User: The target is ribosomal protein eL33 from Tetrahymena thermophila: MAKTSTSPVAPTRLWVKAAFTGFRRSKHTQNSNQALLKLQNVNTKEDVAFYQGKRVVYIYKGQKKNGSNYRTIWGRIGKAHGNNGVAVARFAHNLPPQAIGSVLRVMLYPNRA

The starting antibody Fv is: VH: QVQLVQSGAEVKKPGASVKVSCKGSGYTFTDADIHWVRQAPGQRLEWIGEIIPLFNLARYNQKFKGRVTLTVDISASTAYMELSSLRSEDTAVYYCAREELTGYGLDIWGQGTLVTVSS VL: DVVMTQSPLSLPVTPGEPASISCRSSQSLSSKTLQRYFNWYLQKPGQSPQLLIYGVSNRASGVPDRFSGSGSGTDFTLKISRVEAEDVGVYYCMQGWFLPDTFGQGTKVEIK

Folding the sequences together gives this model.
């Protein structure tokens, strides 16, 4: 008997965590389309620049669909907010307020931005 | 029932490679991440890396980067860890463990795979 | 790497008595969101580790209520209100926010 079936896919891409800490606010307004993300192992505003334009995903439980209990909302990392490794991100659909405190996943695709 | 079942023990020579498998059952494989953790005899647990089957994304403890490759075969509900350029200090029990996509802990662990590296 | 330091490393206990294990992180888990990545695991003799407490204070499924966790920032505690024979093993704290994920040295709990 020769060889059995083979595994098809090798991972090619890296990712990091981001904590969704809240929406960007002005004194009298909440900008629900601008999420504040604390980026994993990022502690300065200069380090945030590397992440600008990277894709980020919010994953949540929904009704079971196609065998999965999970749904996604995709977004992109924008500019730094403050000096401590927080970035502003915008999503295809505004994140629900109940997502505050959730961990999001930031894709570190090799790119030629 | 949710479980992770790993491949059997391996004995290797220094310089060789080992590939450990971890088959998940009782849940949808893409609904969770797979972590790899090892424990040398009498030592603490040491995190190796994590793979997200849903997106085919991995991240590694830099101590092992360059020698470790994590892969998945979604159709077989199986994750793999390959460790190359084995040394005697790589002798350990290697565990896979599951973390649900919205979870914060490793709630299901495989039984462990002993990898022994000796000349 | 973030160093997780457990105390004590060995904890002989009399059955029925309380036990307490501390864990200190070399970097602060500075918010409730980040503290969700602080966990406790128990490795019983000859077994794989099992999740005991996640997010500082939440008991995993099937974990008796004699186990409790608390803490914030850099200092975390696991308490067992009344130790039973099945509680012997090595207890590990773990943080999963700072890359790489890191475990404490372990605290070996045994009946004396």
């Amino acid at each position: 008997m020769a060889k059995t079936s083979t595994s098809p896919v090798a991972p090619t891409r890296l990712w990091v965590k981001a904590a969704f800490t809240g929406f960007r606010r002005s004194k009298h307004t909440q900008n629900s389309n601008q999420a504040l993300l604390k980026l994993q192992n990022v502690n300065t505003k200069e380090d945030v620049a590397f992440y600008q334009g990277k894709r980020v995903v919010y994953i949540y439980k929904g009704q079971k669909k196609n065998g999965s209990n999970y749904r996604t909302i995709w977004g992109r990392i924008g500019k730094a907010h403050g000096n401590n490794g927080v970035a502003v991100a915008r999503f295809a659909h505004n994140l629900p307020p109940q997502a505050i405190g959730s961990v999001l996943r930031v894709m570190l695709y090799p790119n030629r931005a | 029932q949710v479980q992770l079942v790993q491949s059997g023990a391996e004995v290797k020579k220094p310089g060789a490679s080992v590939k450990v498998s971890c088959k998940g059952s009782g849940y949808t494989f893409t609904d969770a991440d797979i972590h790899w953790v090892r424990q040398a005899p009498g030592q603490r647990l040491e995190w190796i890396g994590e793979i997200i089957p849903l997106f085919n994304l991995a991240r590694y403890n830099q101590k092992f980067k360059g020698r470790v490759t994590l892969t998945v075969d979604i159709s077989a509900s199986t994750a793999y860890m390959e460790l190359s350029s084995l040394r005697s200090e790589d002798t350990a029990v290697y565990y896979c463990a599951r973390e649900e996509l919205t979870g914060y802990g490793l709630d299901i662990w495989g039984q462990g795979t002993l990898v022994t590296v000796s000349s | 790497d973030v160093v997780m330091t457990q105390s004590p490393l060995s904890l002989p206990v009399t059955p029925g008595e309380p036990a307490s294990i501390s864990c200190r992180s070399s970097q602060s888990l500075s918010s409730k969101t980040l503290q969700r990545y602080f966990n406790w695991y128990l490795q019983k003799p000859g077994q794989s580790p099992q999740l005991l407490i996640y997010g500082v204070s939440n008991r995993a499924s099937g974990v008796p209520d004699r186990f409790s966790g608390s803490g914030s920032g850099t200092d975390f505690t696991l308490k067992i209100s009344r130790v039973e024979a099945e509680d012997v093993g090595v207890y590990y704290c773990m943080q999963g926010w700072f890359l790489p994920d890191t475990f404490g040295q372990g605290t070996k709990v045994e009946i004396k």

Where do they meet?

Model: Mostly along the target's strands. The heavy chain covers target Trp15, Ile59, Arg105 and Tyr70, while the light chain reaches target Lys17, Gln40 and Gly101. Numbering is sequential along each chain. All structures and binding outcomes here are computational estimates, and none has been measured.

User: What does heavy-chain Asp31→Tyr + light-chain Leu99→Val do?

Model: Asp31 hydrogen-bonds to target Ser68 and touches Tyr70; Leu99's backbone bonds to target Asn41. The pair is predicted to weaken binding slightly, so the start remains the running best. Valine adds packing, but tyrosine trades target Ser68 for Gly67's backbone, possibly a poor exchange.

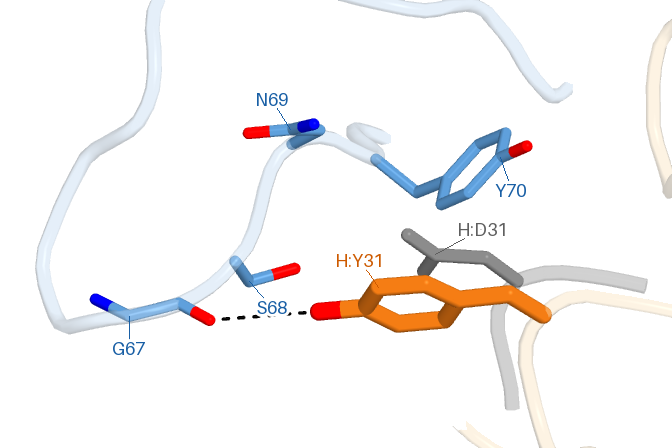
Heavy-chain Asp31→Tyr, with the old side chain gray, the new one orange, and target residues Gly67 to Tyr70 blue. In every panel, a dashed line is a polar contact in that particular model; only those that persist from model to model count as bonds in the text.

User: And heavy-chain Asp31→His + Glu50→Ile?

Model: Asp31 holds target Ser68, and Glu50 rests against target Trp15. The calculation disfavors this round. Isoleucine keeps the tryptophan contact, while histidine touches only target Tyr70, so losing Ser68 may contribute.

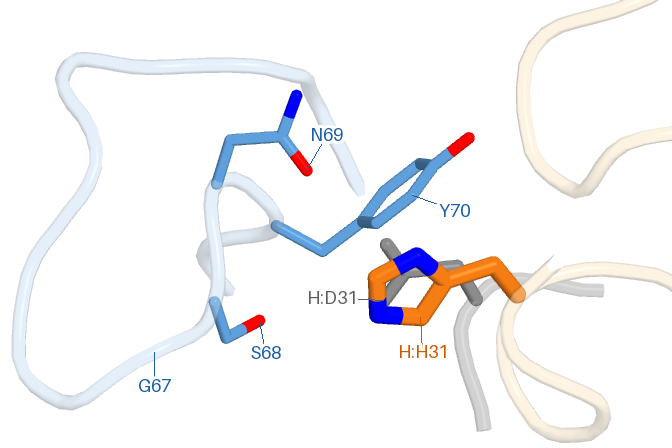
Heavy-chain Asp31→His beside target Ser68 and Tyr70.

User: What about heavy-chain Leu57→Ala + light-chain Arg36→Lys?

Model: Leu57 touches target Arg13, Trp15 and Met107; Arg36 bonds to target Gly101's backbone. This variant is predicted to bind more tightly and becomes the running best. Lysine keeps the bond. Alanine gives up target Met107, which heavy-chain Phe55 picks up while its backbone bonds to target Arg13. The smaller residue may let the loop settle closer.

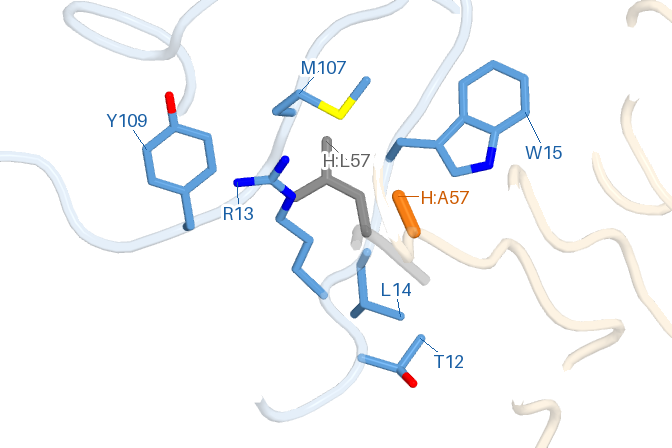
Heavy-chain Leu57→Ala near target Arg13, Trp15 and Met107.

User: Heavy-chain Thr28→Leu + Asp31→Ser?

Model: The old residues hydrogen-bond to target Gly67 and Ser68, respectively. By the model, the variant is less likely to bind. Leucine merely touches target Ser68 and serine has no stable partner, suggesting a looser hold on that loop.

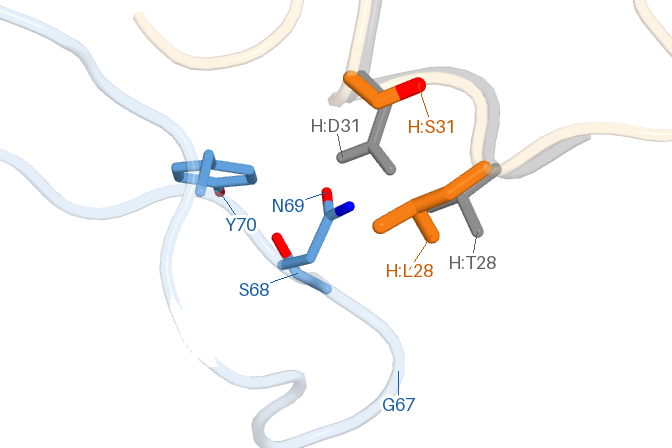
Heavy-chain Thr28→Leu + Asp31→Ser beside target Gly67 and Ser68.

User: Heavy-chain Phe55→Leu + Ala58→Val?

Model: Phe55 covers target Val57, Ile59, Trp74 and Met107; Ala58 pairs backbones with target Arg13 and Trp15. Predicted binding is about unchanged, and neither replacement is kept. Leucine loses target Val57 and Ile59, while valine adds target Thr12, Leu14 and Asn111, perhaps compensating.

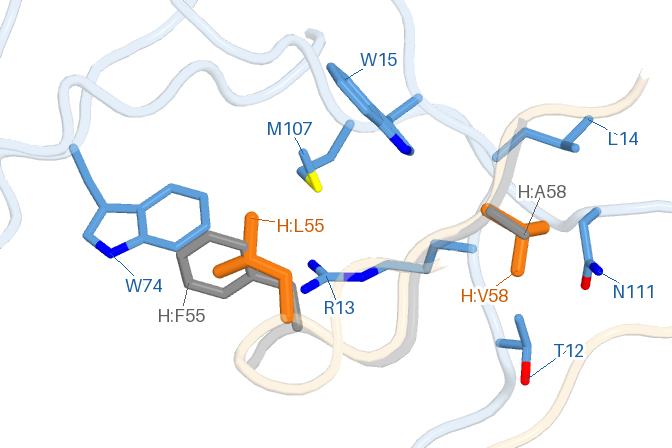
Heavy-chain Phe55→Leu + Ala58→Val near target Leu14, Trp74 and Met107.

User: How does heavy-chain Arg59→Leu + light-chain Gly96→Gln fare?

Model: Arg59 lies against target Trp15 and the similarly charged Lys17, which Gly96's backbone bonds to. The calculation shows no clear preference, so the running best stands. Target Lys17 gains a salt bridge with heavy-chain Glu50, but hydrogen bonds lost elsewhere may offset it.

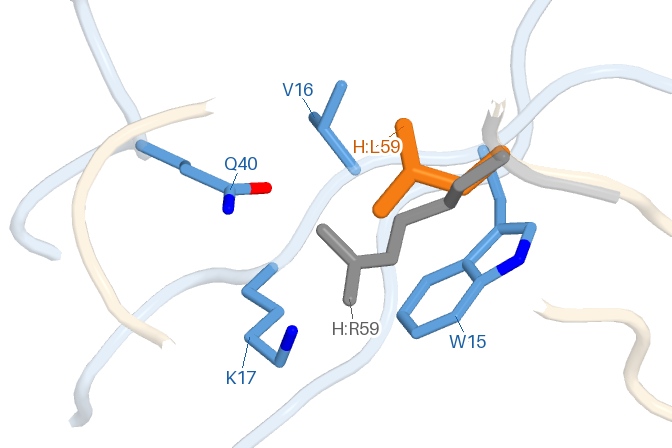
Heavy-chain Arg59→Leu beside target Trp15 and Lys17.

User: Heavy-chain Ala57→Leu + light-chain Thr33→Val?

Model: Ala57 touches target Arg13 and Trp15; Thr33 touches target Ala19 and bonds to Gly101. Weaker binding is predicted. Valine lacks the hydroxyl for that bond, and leucine reclaims target Met107 as heavy-chain Phe55 loses its earlier gains. That fits a preference for alanine.

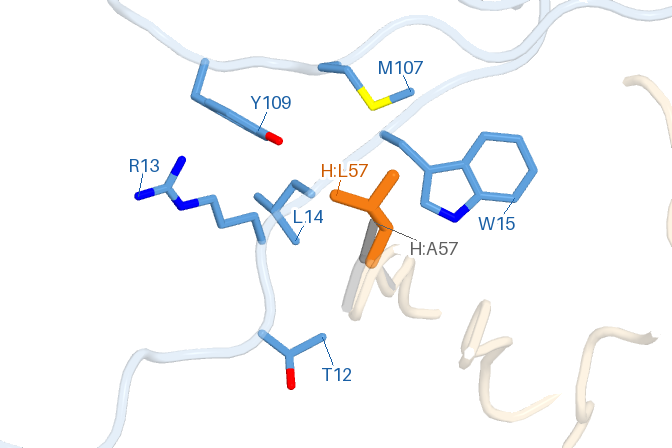
Heavy-chain Ala57→Leu near target Arg13, Trp15 and Met107.

User: Heavy-chain Asp31→Asn + Thr102→Tyr?

Model: Asp31 contacts target Ser68 and Tyr70, and Thr102 sits against target Ile59 and Tyr70. The calculation disfavors the pair. Asparagine shifts to target Asn69 and tyrosine to target Lys61, so reduced packing around Tyr70 is a plausible cause.

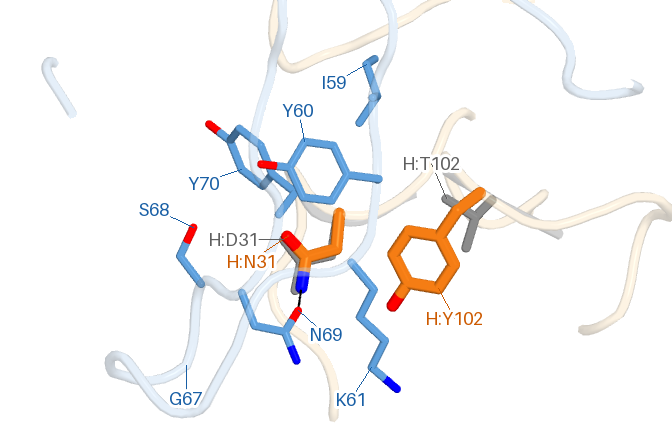
Heavy-chain Asp31→Asn + Thr102→Tyr near target Lys61, Asn69 and Tyr70.

User: What about heavy-chain Ile52→Thr + light-chain Leu99→Ser?

Model: Ile52 leans on target Trp15 and Arg105; Leu99's backbone bonds to target Asn41. The pair is predicted to strengthen binding slightly and is carried forward. Threonine hydrogen-bonds to target Arg105, while serine keeps the backbone bond and touches target Gln40. Small polar groups may suit these polar neighbors.

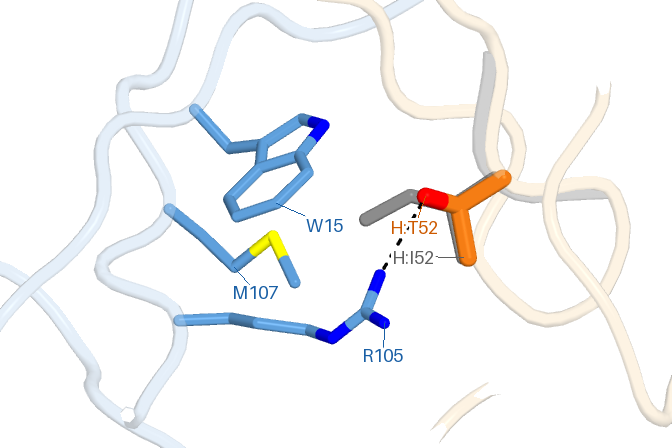
Heavy-chain Ile52→Thr beside target Trp15 and Arg105.

User: Heavy-chain Phe55→Leu + light-chain Phe98→Tyr?

Model: Phe55 covers the hydrophobic patch around target Trp74, while Phe98 only grazes target Gln40 and Asn41. Binding is about as likely by the model, and neither is kept. Tyrosine stays peripheral and leucine again loses target Val57 and Ile59, suggesting those contacts are dispensable.

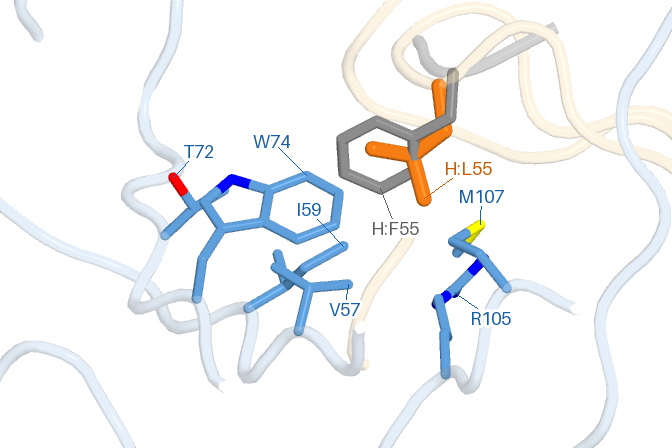
Heavy-chain Phe55→Leu near target Val57, Ile59 and Trp74.

User: Heavy-chain Arg59→Tyr + light-chain Ser99→Ile?

Model: Arg59 rests on target Trp15 near Lys17; Ser99 meets target Gln40 and Asn41. This variant is predicted to bind far more weakly. Isoleucine keeps both partners, but tyrosine moves to target Leu14, and heavy-chain Asn56 loses its bonds to target Ala10 and Thr12. The ring may disturb the loop.

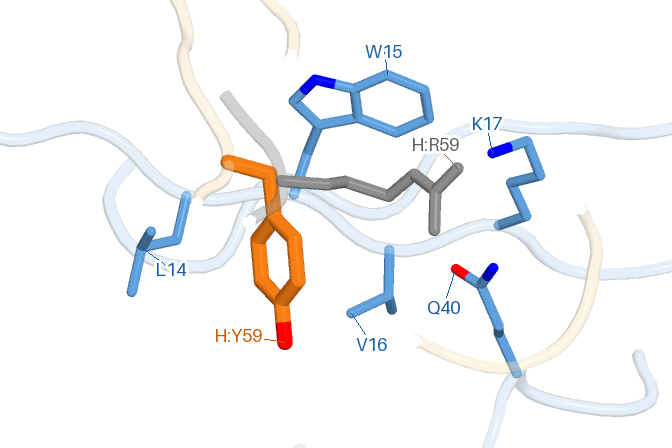
Heavy-chain Arg59→Tyr beside target Leu14, Trp15 and Lys17.

User: Heavy-chain Asp31→Ile + light-chain Gly96→Gln?

Model: In this running best, Asp31 touches only target Tyr70, and Gly96's backbone bonds to target Lys17. Predicted binding hardly moves, so neither is adopted. Glutamine preserves the bond, and isoleucine touches target Ser68 and Tyr70, suggesting that reaching both matters more than charge.

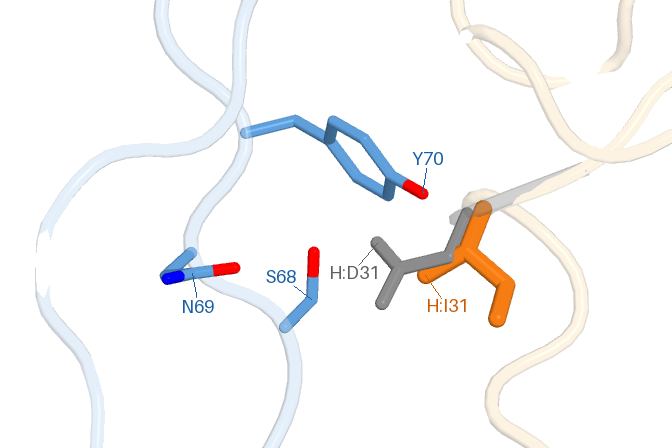
Heavy-chain Asp31→Ile beside target Ser68 and Tyr70.

User: And heavy-chain Leu101→Asp + light-chain Thr33→Gln?

Model: Leu101 nestles against target Ile59 and Tyr70, its backbone bonding to Arg105; Thr33 touches target Gly101. The model finds this variant less likely to bind. Glutamine keeps its contact, but aspartate holds none steadily, probably because charge suits that hydrophobic surface poorly.

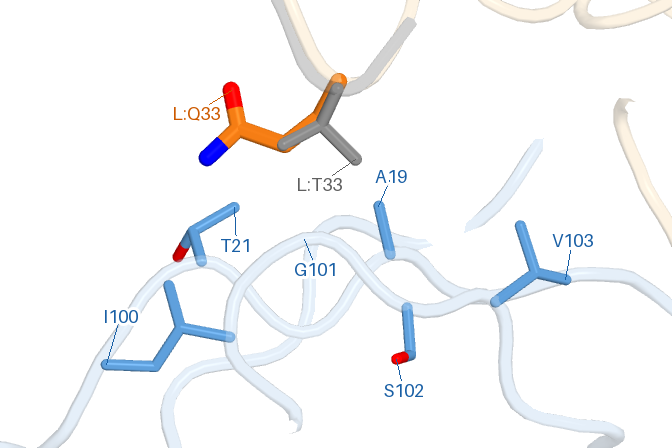
Light-chain Thr33→Gln near target Ala19 and Gly101.

User: Heavy-chain Asn56→Glu + light-chain Thr33→Leu?

Model: Asn56 hydrogen-bonds to target Ala10, Thr12 and Arg13; Thr33 touches target Gly101. The replacements are predicted to weaken binding. Glutamate retains only the backbone pairing with target Arg13, and leucine adds target Thr21. Either lost bonds or leucine's bulk could be responsible.

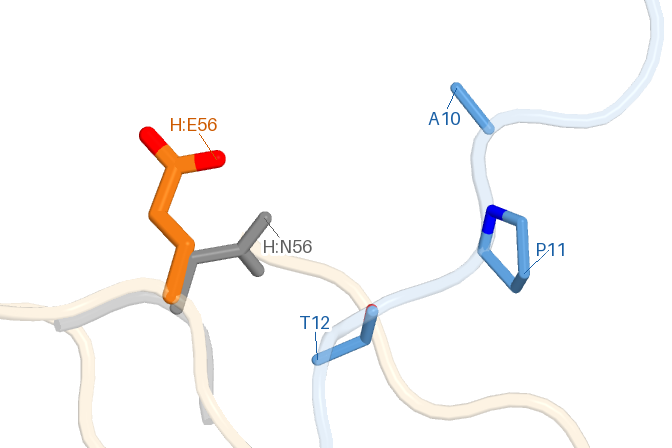
Heavy-chain Asn56→Glu beside target Ala10, Pro11 and Thr12.

User: Heavy-chain Arg59→Tyr + Leu101→Tyr?

Model: Arg59 touches target Trp15, and Leu101 engages target Ile59, Tyr70 and Arg105. The calculation strongly disfavors this round. Tyr59 gains a bond to target Gln40, while Tyr101 keeps its packing but loses the backbone bond to target Arg105. Both large setbacks share Tyr59, which casts suspicion on it without isolating it.

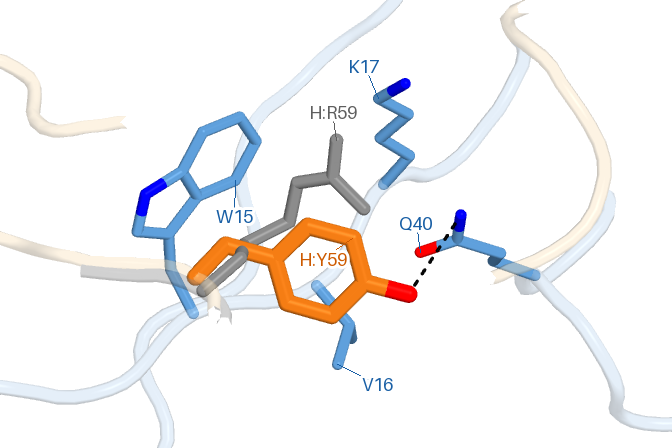
Heavy-chain Arg59→Tyr near target Trp15 and Gln40.

User: Heavy-chain Leu101→Ser + light-chain Ser99→Leu?

Model: Leu101 meets target Ile59, Tyr70 and Arg105; Ser99 meets target Gln40 and Asn41. The variant is predicted to bind more weakly. Ser101 keeps the same partners with less hydrophobic surface, and Leu99 only brushes its own. Both changes may contribute.

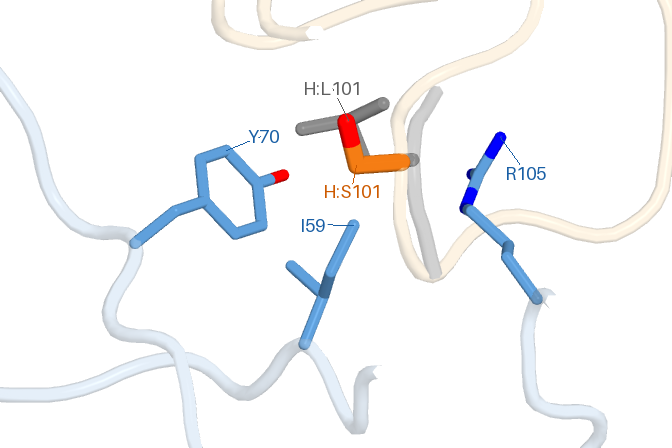
Heavy-chain Leu101→Ser beside target Ile59, Tyr70 and Arg105.

User: Heavy-chain Phe55→Thr + light-chain Tyr37→Leu?

Model: Phe55 covers target Val57, Ile59, Trp74 and Met107; Tyr37 touches target Lys17 and Val103. The calculation slightly favors the pair, making this the running best. Threonine retains only target Met107, and leucine only target Val103. Some packing appears elsewhere, but the contacts do not clearly explain the gain.

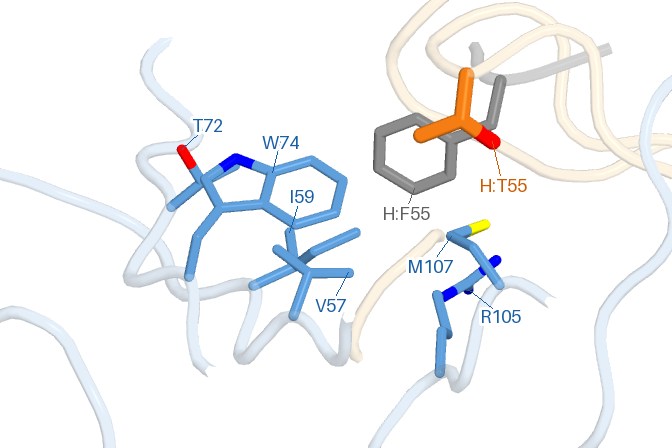
Heavy-chain Phe55→Thr near target Trp74 and Met107.

User: Which design is best overall?

Model: This one: VH: QVQLVQSGAEVKKPGASVKVSCKGSGYTFTDADIHWVRQAPGQRLEWIGEITPLTNAARYNQKFKGRVTLTVDISASTAYMELSSLRSEDTAVYYCAREELTGYGLDIWGQGTLVTVSS VL: DVVMTQSPLSLPVTPGEPASISCRSSQSLSSKTLQKLFNWYLQKPGQSPQLLIYGVSNRASGVPDRFSGSGSGTDFTLKISRVEAEDVGVYYCMQGWFSPDTFGQGTKVEIK

It combines heavy-chain Ile52→Thr + Phe55→Thr + Leu57→Ala with light-chain Arg36→Lys + Tyr37→Leu + Leu99→Ser. By the model, it is far more likely to bind than the start, and its interface is confidently predicted.

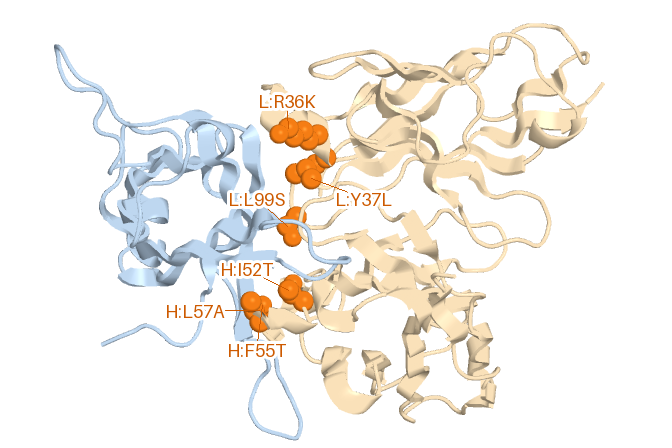
The whole complex, with the target pale blue, the binder pale orange, and side chains that differ from the start as orange spheres.

User: What does this target want from a binder?

Model: Replacements come in pairs, so individual preferences are inferences. The predictions favor backbone pairing between heavy-chain positions 56 and 58 and the target strand bearing Arg13 and Trp15, with a small alanine between them. They also favor hydrophobic heavy-chain Leu101 and compact Thr102 against target Ile59 and Tyr70, and a heavy-chain residue 31 able to reach target Ser68.

Target Arg105 takes a hydrogen bond from heavy-chain Thr52 and a salt bridge from heavy-chain Asp33, while light-chain Trp97 spans target Lys17 and Gln40; Asp33 and Trp97 are never varied. The calculation prefers small hydroxyl side chains at light-chain 33 and 99, and needs no aromatic ring at heavy-chain 55 or light-chain 37.

The predictions argue against tyrosine at heavy-chain 59 or 102, aspartate, serine or tyrosine at heavy-chain 101, and extra bulk at heavy-chain 57 or light-chain 33 and 99.